# Substitutions in a minibinder against ribosomal protein S18-alanine N-acetyltransferase

The target was ribosomal protein S18-alanine N-acetyltransferase from Bacillota.

Target sequence: MFKIRKMIYSDIDLISELERKIFKNPWSYESFKSALNNEYAHYFVVEKNNDLIGYFGMIIVLDECQIHNIGIIEEEQNQGYGNKIMQYIVDYCKENNIKYISLEVREYNFKAIHLYSKFGFKKMSRINGYYTNPSEDGLLMRLDIGEKFERIENSSYRNVM

Starting binder sequence: MREEEFEHKGVKIRSTRESAEEVLKEAVRELSEEYGVDKTNSFDLSIDEELDDDEYFEKVEAKFILIVPAFLFYAAKNQ

The predicted pose of the binder on its target:
Amino acid sequence: MFKIRKMIYSDIDLISELERKIFKNPWSYESFKSALNNEYAHYFVVEKNNDLIGYFGMIIVLDECQIHNIGIIEEEQNQGYGNKIMQYIVDYCKENNIKYISLEVREYNFKAIHLYSKFGFKKMSRINGYYTNPSEDGLLMRLDIGEKFERIENSSYRNVM
Amino acid sequence: MREEEFEHKGVKIRSTRESAEEVLKEAVRELSEEYGVDKTNSFDLSIDEELDDDEYFEKVEAKFILIVPAFLFYAAKNQ
Repeated sequence: MFKIRKMIYSDIDLISELERKIFKNPWSYESFKSALNNEYAHYFVVEKNNDLIGYFGMIIVLDECQIHNIGIIEEEQNQGYGNKIMQYIVDYCKENNIKYISLEVREYNFKAIHLYSKFGFKKMSRINGYYTNPSEDGLLMRLDIGEKFERIENSSYRNVM
Repeated sequence: MREEEFEHKGVKIRSTRESAEEVLKEAVRELSEEYGVDKTNSFDLSIDEELDDDEYFEKVEAKFILIVPAFLFYAAKNQ
């Protein structure tokens, strides 16, 4: 049974272990602890049959969201969980009146770029040498999930969806 | 002229409505130099000029708060 829930401090030991399996440049235990102490941070764990298989996190301030981490262990990849996680994030952001979601991705991670593009993320800019081990450029991608309003001060009309 | 000061994770800015975009850009430049990564084009720093002052500075603060952790998370992932 696939489940997403808030990350808690007792998750950090296992999440740190997963992190080292998922990424070549893993976050430390202290980085996760710092993230959970951040009032703007929204961190979640991903479970399958009560086993931790991944996690994701974002910073939300006002109407903007910045996705910082998404990780699923290798043996659980390509099972459609990326779609489920992205849908959860978009729904969570809509519930929190977020208008913009941004993320960075390796420029040659075509699978992730394709996934994000399916959710409406668009390439905004390129960051030279953003990633290491190995060295690779990064892409900034952004989703505009807010309905575009043309607003005239002192008038009240809304765009039809 | 209204001026606001914001601090997050040991970084400070002071901003008026007129100076906000440039102050945010300067914060990005200084942090980019500090962390050795060029993120000068990684943020949408534009703010709707039709917002009232309270809403305007709320957006300035939100943009600023989003800038700092981007560098901290970059450093944690790329050490």

All structures and changes in binding described here were computed, not measured.

## Candidate 1

The binder received isoleucine in place of Asp44, a loop residue salt-bridged to target Arg142. The modelled interaction got stronger, and this became the working design. Ile44 lay against target Tyr100 and Arg142, while binder His8 lost contact with target Tyr40. Nonpolar packing against the ring and the arginine's stem probably outweighed the lost charge pair.

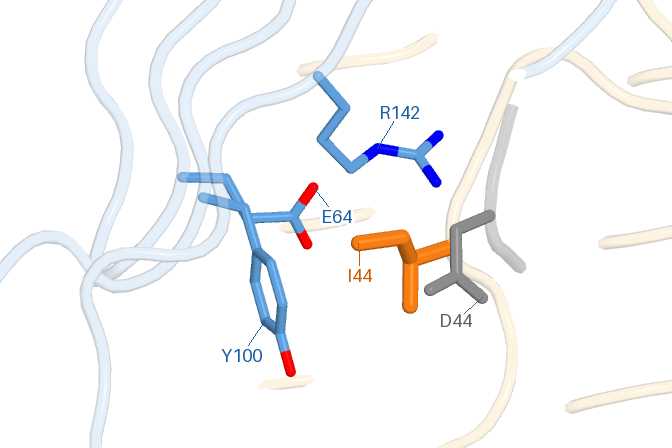
Isoleucine (orange) in place of Asp44 (gray), with target Glu64, Tyr100 and Arg142 (blue). The close-ups each come from a single predicted structure, whose polar contacts are dashed; the text follows the consensus of the predictions, so the two can differ.

## Candidate 2

This candidate carried isoleucine in place of Ala70, in helix 2, and asparagine in place of the terminal Gln79. The old residues grazed target Gln66 and Ser31, respectively. A large predicted loss followed. Asn79 brushed target Asn25, and Ile70 pressed against target Gln66 and His68. Binder Leu66 gained target Ile59 but lost its packing and backbone hydrogen bond with Gln66. Bulk at 70 may have displaced the helix, though the pair left the cause open.

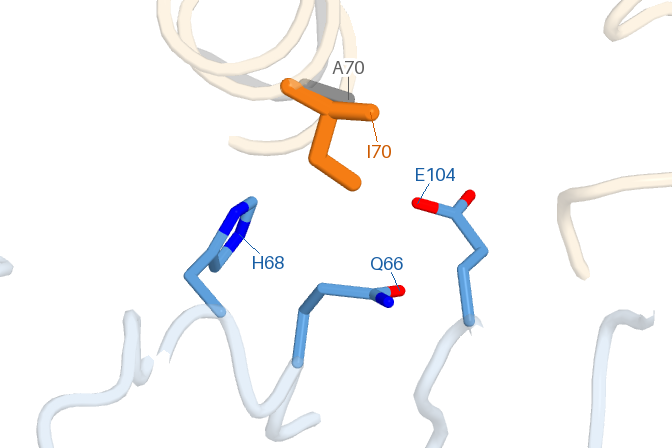
Isoleucine in place of Ala70, with target Gln66, His68 and Glu104.

## Candidate 3

Phenylalanine went in place of Ala70, which lightly touched target Gln66. By the model, this binder was far less likely to bind. It could not be placed reliably on the target. Together with the isoleucine result, this suggested that position 70 had little spare room.

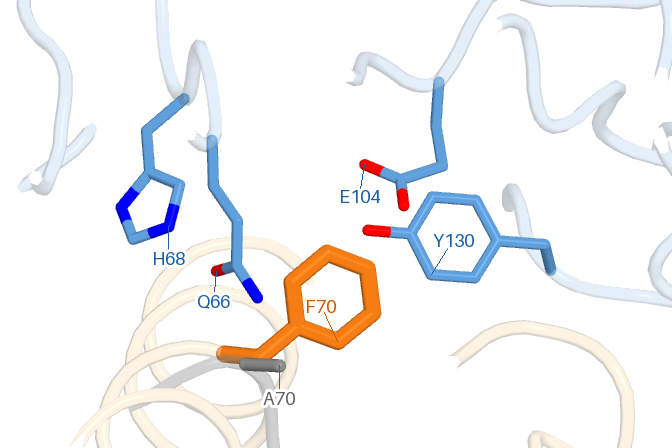
Phenylalanine in place of Ala70, with target Gln66, His68, Glu104 and Tyr130.

## Candidate 4

Alanine in place of Ser42 accompanied phenylalanine in place of Tyr74. The loop serine skimmed target Ile127, Leu140 and Arg142, and the helix 2 tyrosine rested on target Tyr130. The pair was predicted to be very damaging. No dependable complex emerged. Each substitution removed a hydroxyl, and either removal could have mattered.

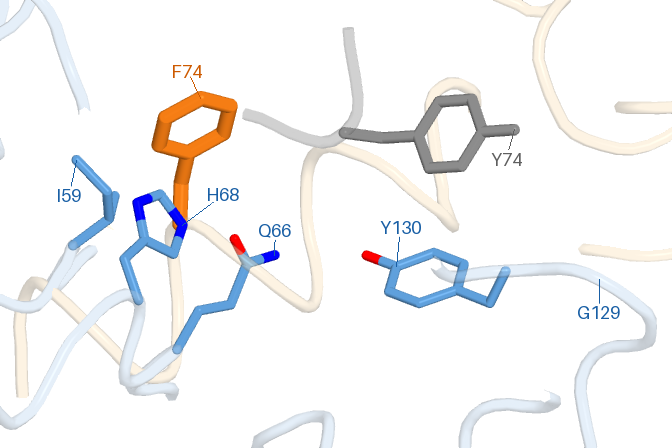
Phenylalanine in place of Tyr74, overlaid on the earlier pose, with target Ile59, Gln66, His68, Gly129 and Tyr130.

## Candidate 5

Helix 2 received histidine in place of Phe73, whose ring met target Trp27, His68 and Asn69. The result was a predicted gain, and the substitution joined the working design. His73 still lay against Trp27 and His68, and now hydrogen-bonded to Asn69 and the His68 backbone. A ring bearing nitrogens apparently suited this partly aromatic, partly polar patch.

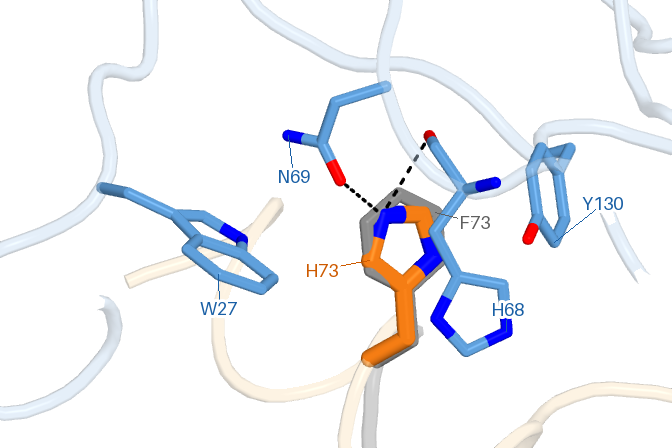
Histidine in place of Phe73, with target Trp27, His68, Asn69 and Tyr130.

## Candidate 6

Glutamate was put in place of Ser42, at the fringe of target Ile127, Leu140 and Arg142. The modelled interaction got much weaker, leaving the binder's placement uncertain. Despite the nearby arginine, a long charged side chain may have fitted poorly beside two hydrophobic residues.

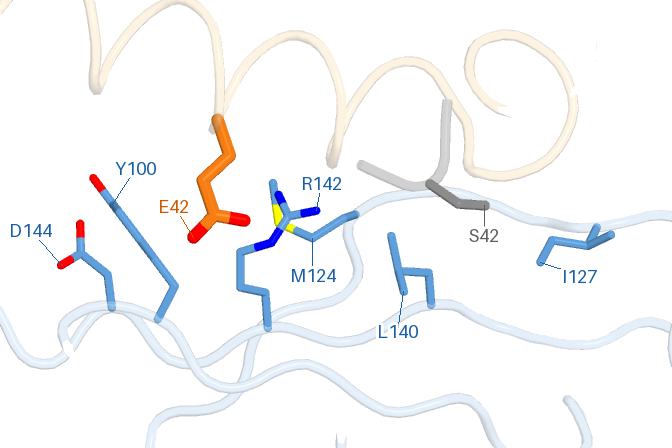
Glutamate in place of Ser42, overlaid on the earlier pose, with target Tyr100, Met124, Ile127, Leu140, Arg142 and Asp144.

## Candidate 7

Next came threonine in place of Ser42, which only just reached target Ile127, Leu140 and Arg142. The model rated this binder less likely to bind. Thr42 settled against Ile127, a contact that did not explain the loss. Since every candidate replacing this serine had fared worse, the loop may have depended on both its small size and its hydroxyl.

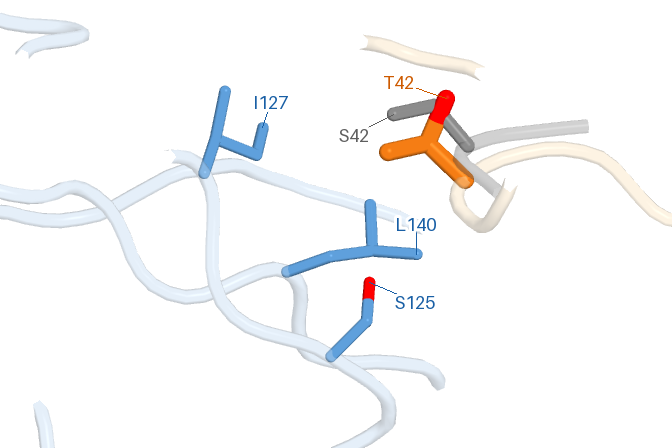
Threonine in place of Ser42, with target Ser125, Ile127 and Leu140.

## Candidate 8

The substitution was methionine in place of Leu66, a helix 2 residue nestled against target Val61, Glu64 and Gln66, with a backbone hydrogen bond to Gln66. It was predicted to be damaging. Met66 kept those contacts and added target Ile59 and Cys65, while binder His8 regained target Tyr40. The contacts did not explain the loss; perhaps flexible methionine was costlier to hold still than branched leucine.

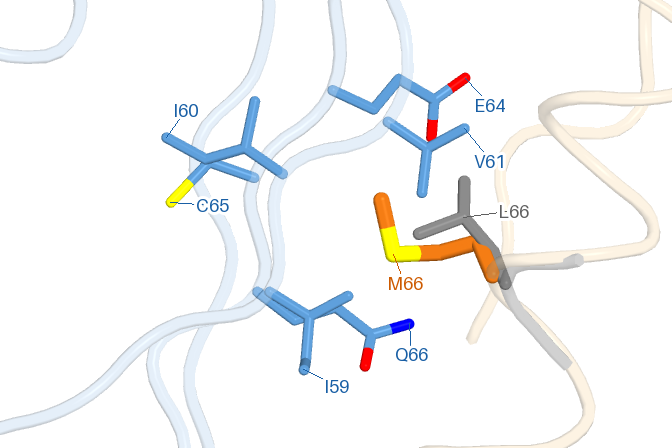
Methionine in place of Leu66, with target Ile59, Ile60, Val61, Glu64, Cys65 and Gln66.

## Candidate 9

The loop took tryptophan in place of Ile44, which leaned on target Tyr100 and Arg142. The predicted loss was large, and no trustworthy arrangement was found. Hydrophobicity alone seemed insufficient here, as the indole was probably too bulky for the space isoleucine filled.

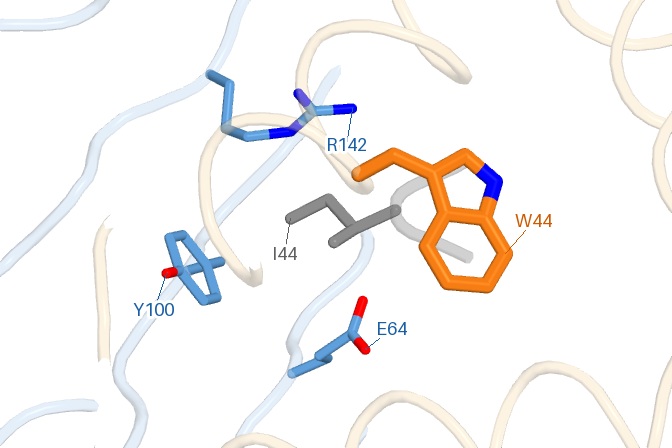
Tryptophan in place of Ile44, overlaid on the earlier pose, with target Glu64, Tyr100 and Arg142.

## Candidate 10

Tyrosine stood in place of Leu66, which had contacted target Val61, Glu64 and Gln66. Binding became far less likely, by the model, and the geometry was uncertain. Given the methionine result too, this site appeared to prefer leucine's compact shape to a longer side chain.

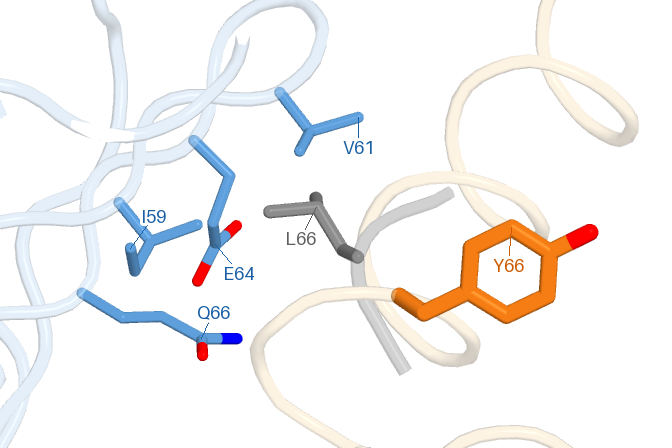
Tyrosine in place of Leu66, with target Ile59, Val61, Glu64 and Gln66.

## Candidate 11

Helix 2 carried methionine in place of Lys59, which lay along target Leu62 and formed a salt bridge with target Asp63. The modelled interaction weakened sharply, with no reliable placement. Methionine could mimic lysine's hydrocarbon stem but not its charge, suggesting that the salt bridge mattered.

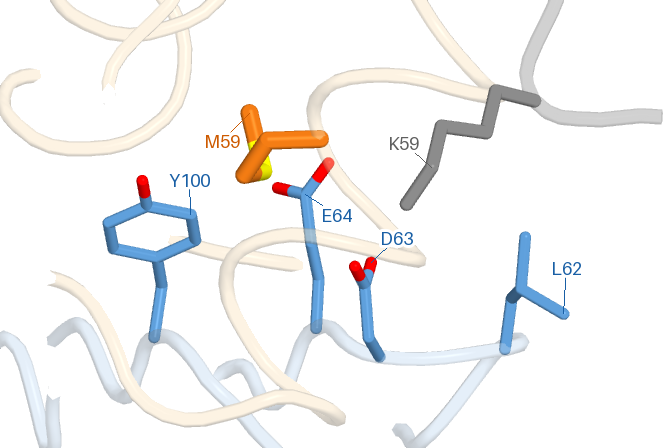
Methionine in place of Lys59, overlaid on the earlier pose, with target Leu62, Asp63, Glu64 and Tyr100.

## Candidate 12

This candidate combined glutamine in place of Ile44, which touched target Tyr100 and Arg142, with valine in place of Tyr74, which touched target Tyr130. Together they brought a large predicted loss. Val74 still met Tyr130, but Gln44 merely grazed Arg142. Binder His73 lost its hydrogen bond to target Asn69, and binder Lys77 left target Tyr131, although binder His8 regained target Tyr40. Poorer loop packing or a shifted helix could have been responsible.

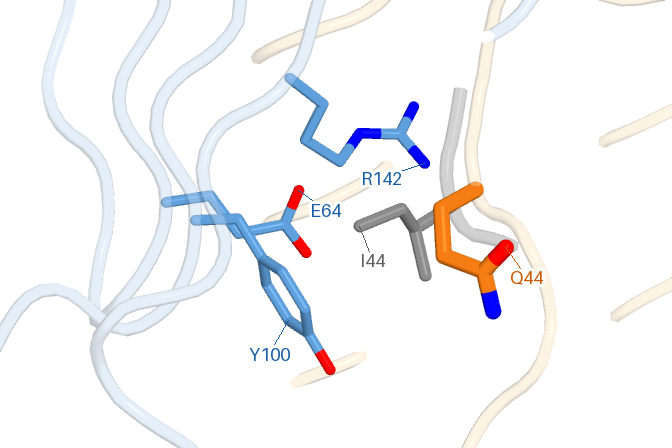
Glutamine in place of Ile44, with target Glu64, Tyr100 and Arg142.

## Candidate 13

Aspartate in place of Lys39 came with glutamate in place of Tyr74. The loop lysine had been salt-bridged to target Glu104, and the tyrosine had rested on target Tyr130. The combination was predicted to be severely damaging, and its contacts could not be established. Repulsion from Glu104 and lost aromatic packing were both plausible causes.

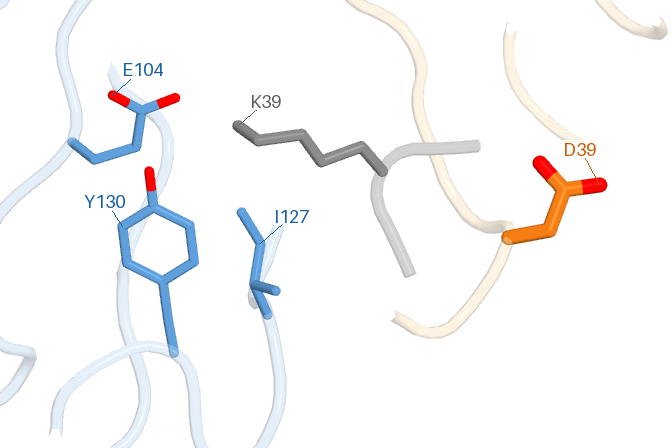
Aspartate in place of Lys39, overlaid on the earlier pose, with target Glu104, Ile127 and Tyr130.

## Candidate 14

The binder received glycine in place of Ile44, which met target Tyr100 and Arg142, and lysine in place of Ala62, which sat in helix 2 against target Val61 and Leu62. The model found it much less likely to bind and gave no convincing complex. Glycine may have removed useful packing, or lysine may have crowded a close hydrophobic contact.

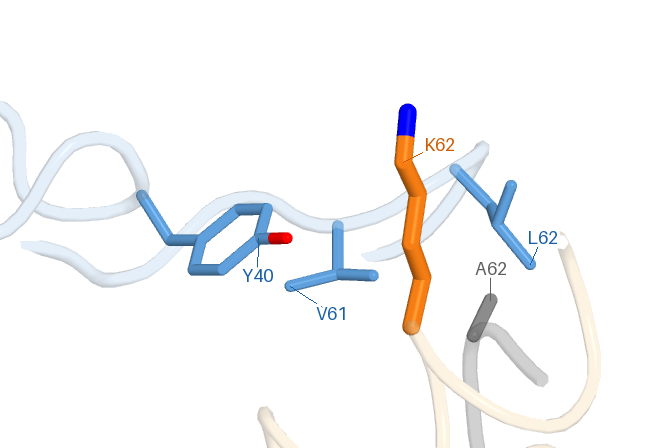
Lysine in place of Ala62, with target Tyr40, Val61 and Leu62.

## Candidate 15

Helix 2 took glutamate in place of Pro69, which brushed target Ile59 and His68, and arginine in place of Lys77, which lay against target Tyr131. The predicted gain was large, and both entered the working design.

Glu69 hydrogen-bonded to target Asn38 and rested on Ile59. Arg77 formed a salt bridge with target Glu19, lay against Phe23, Asn25 and Trp27, and hydrogen-bonded to target Asn69 and the Asn25 backbone. Binder His8 also regained target Tyr40. The new polar contacts may have helped, as may removing a proline from a helix, but neither substitution could be credited alone.

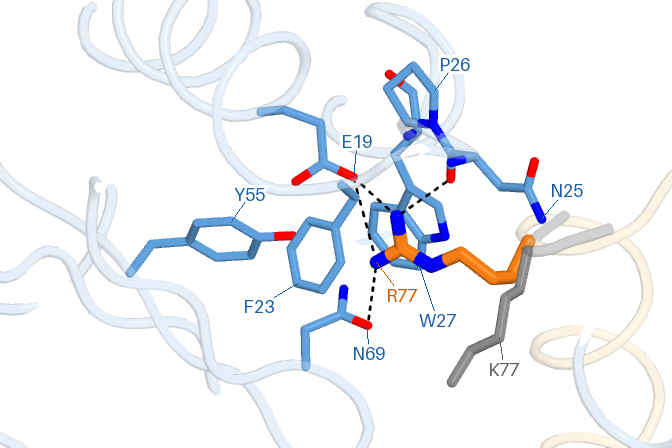
Arginine in place of Lys77, with target Glu19, Phe23, Asn25, Pro26, Trp27, Tyr55 and Asn69.

## Candidate 16

Alanine went in place of Glu69, the binder's link to target Asn38 and Ile59. The modelled interaction became far weaker, with no well-defined placement. Because alanine favors helices, glutamate's side chain probably contributed something beyond the removal of proline.

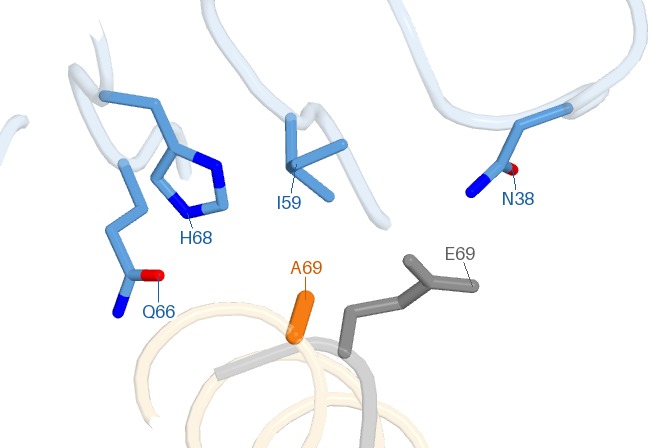
Alanine in place of Glu69, with target Asn38, Ile59, Gln66 and His68.

## Candidate 17

Isoleucine was put in place of Arg77, which engaged target Glu19, Phe23, Asn25, Trp27 and Asn69. It was predicted to be tolerated, with essentially no change, and the working design kept arginine. Ile77 made a backbone hydrogen bond to target Asn25 and leaned on Tyr130 and Tyr131. Binder Asn41 lost its backbone hydrogen bond to target Ser125, and binder His73 lost target Trp27 and Asn69. The new hydrophobic packing may have offset these losses.

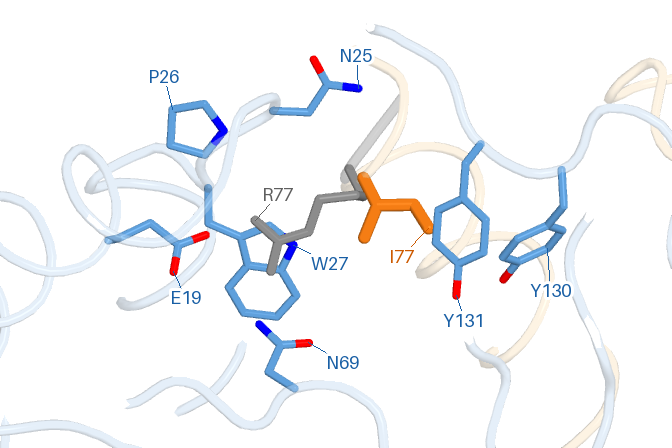
Isoleucine in place of Arg77, with target Glu19, Asn25, Pro26, Trp27, Asn69, Tyr130 and Tyr131.

## The final design and what the predictions favored

Candidate 15 was the best overall, carrying Ile44, Glu69, His73 and Arg77. By the model, it was far more likely to bind than the starting design, and its interface was confidently predicted.

Final sequence: MREEEFEHKGVKIRSTRESAEEVLKEAVRELSEEYGVDKTNSFILSIDEELDDDEYFEKVEAKFILIVEAFLHYAARNQ

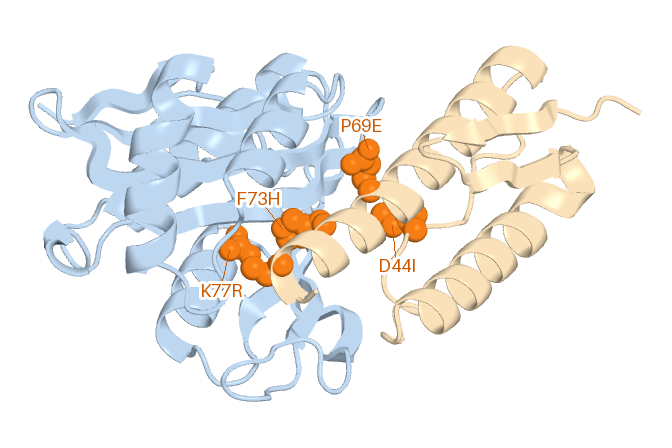
The final complex, with the target pale blue, the binder pale orange and side chains that differ from the start as orange spheres.

Binder helix 2 carried most of the interface. There the predictions favored alanine at 62 and 70, leucine at 66 against target Val61, glutamate at 69 reaching target Asn38, and histidine at 73 for both packing and hydrogen bonding. Position 77 accepted arginine or isoleucine through different contacts. Among the binder's loop residues, they favored serine at 42 and a medium-sized hydrophobic side chain at 44.

The favored design also kept Lys39, Lys59 and Lys63 opposite target Glu104, Asp63 and Glu64, respectively, and Tyr74 against target Tyr130. Evidence for binder positions 39, 62 and 74 came only from paired substitutions, and 63 was never varied.

The predictions argued against bulk at 70, longer side chains at 66, tryptophan at 44, and removing the charged side chains at 59 or 69. Added contacts alone did not ensure a predicted gain.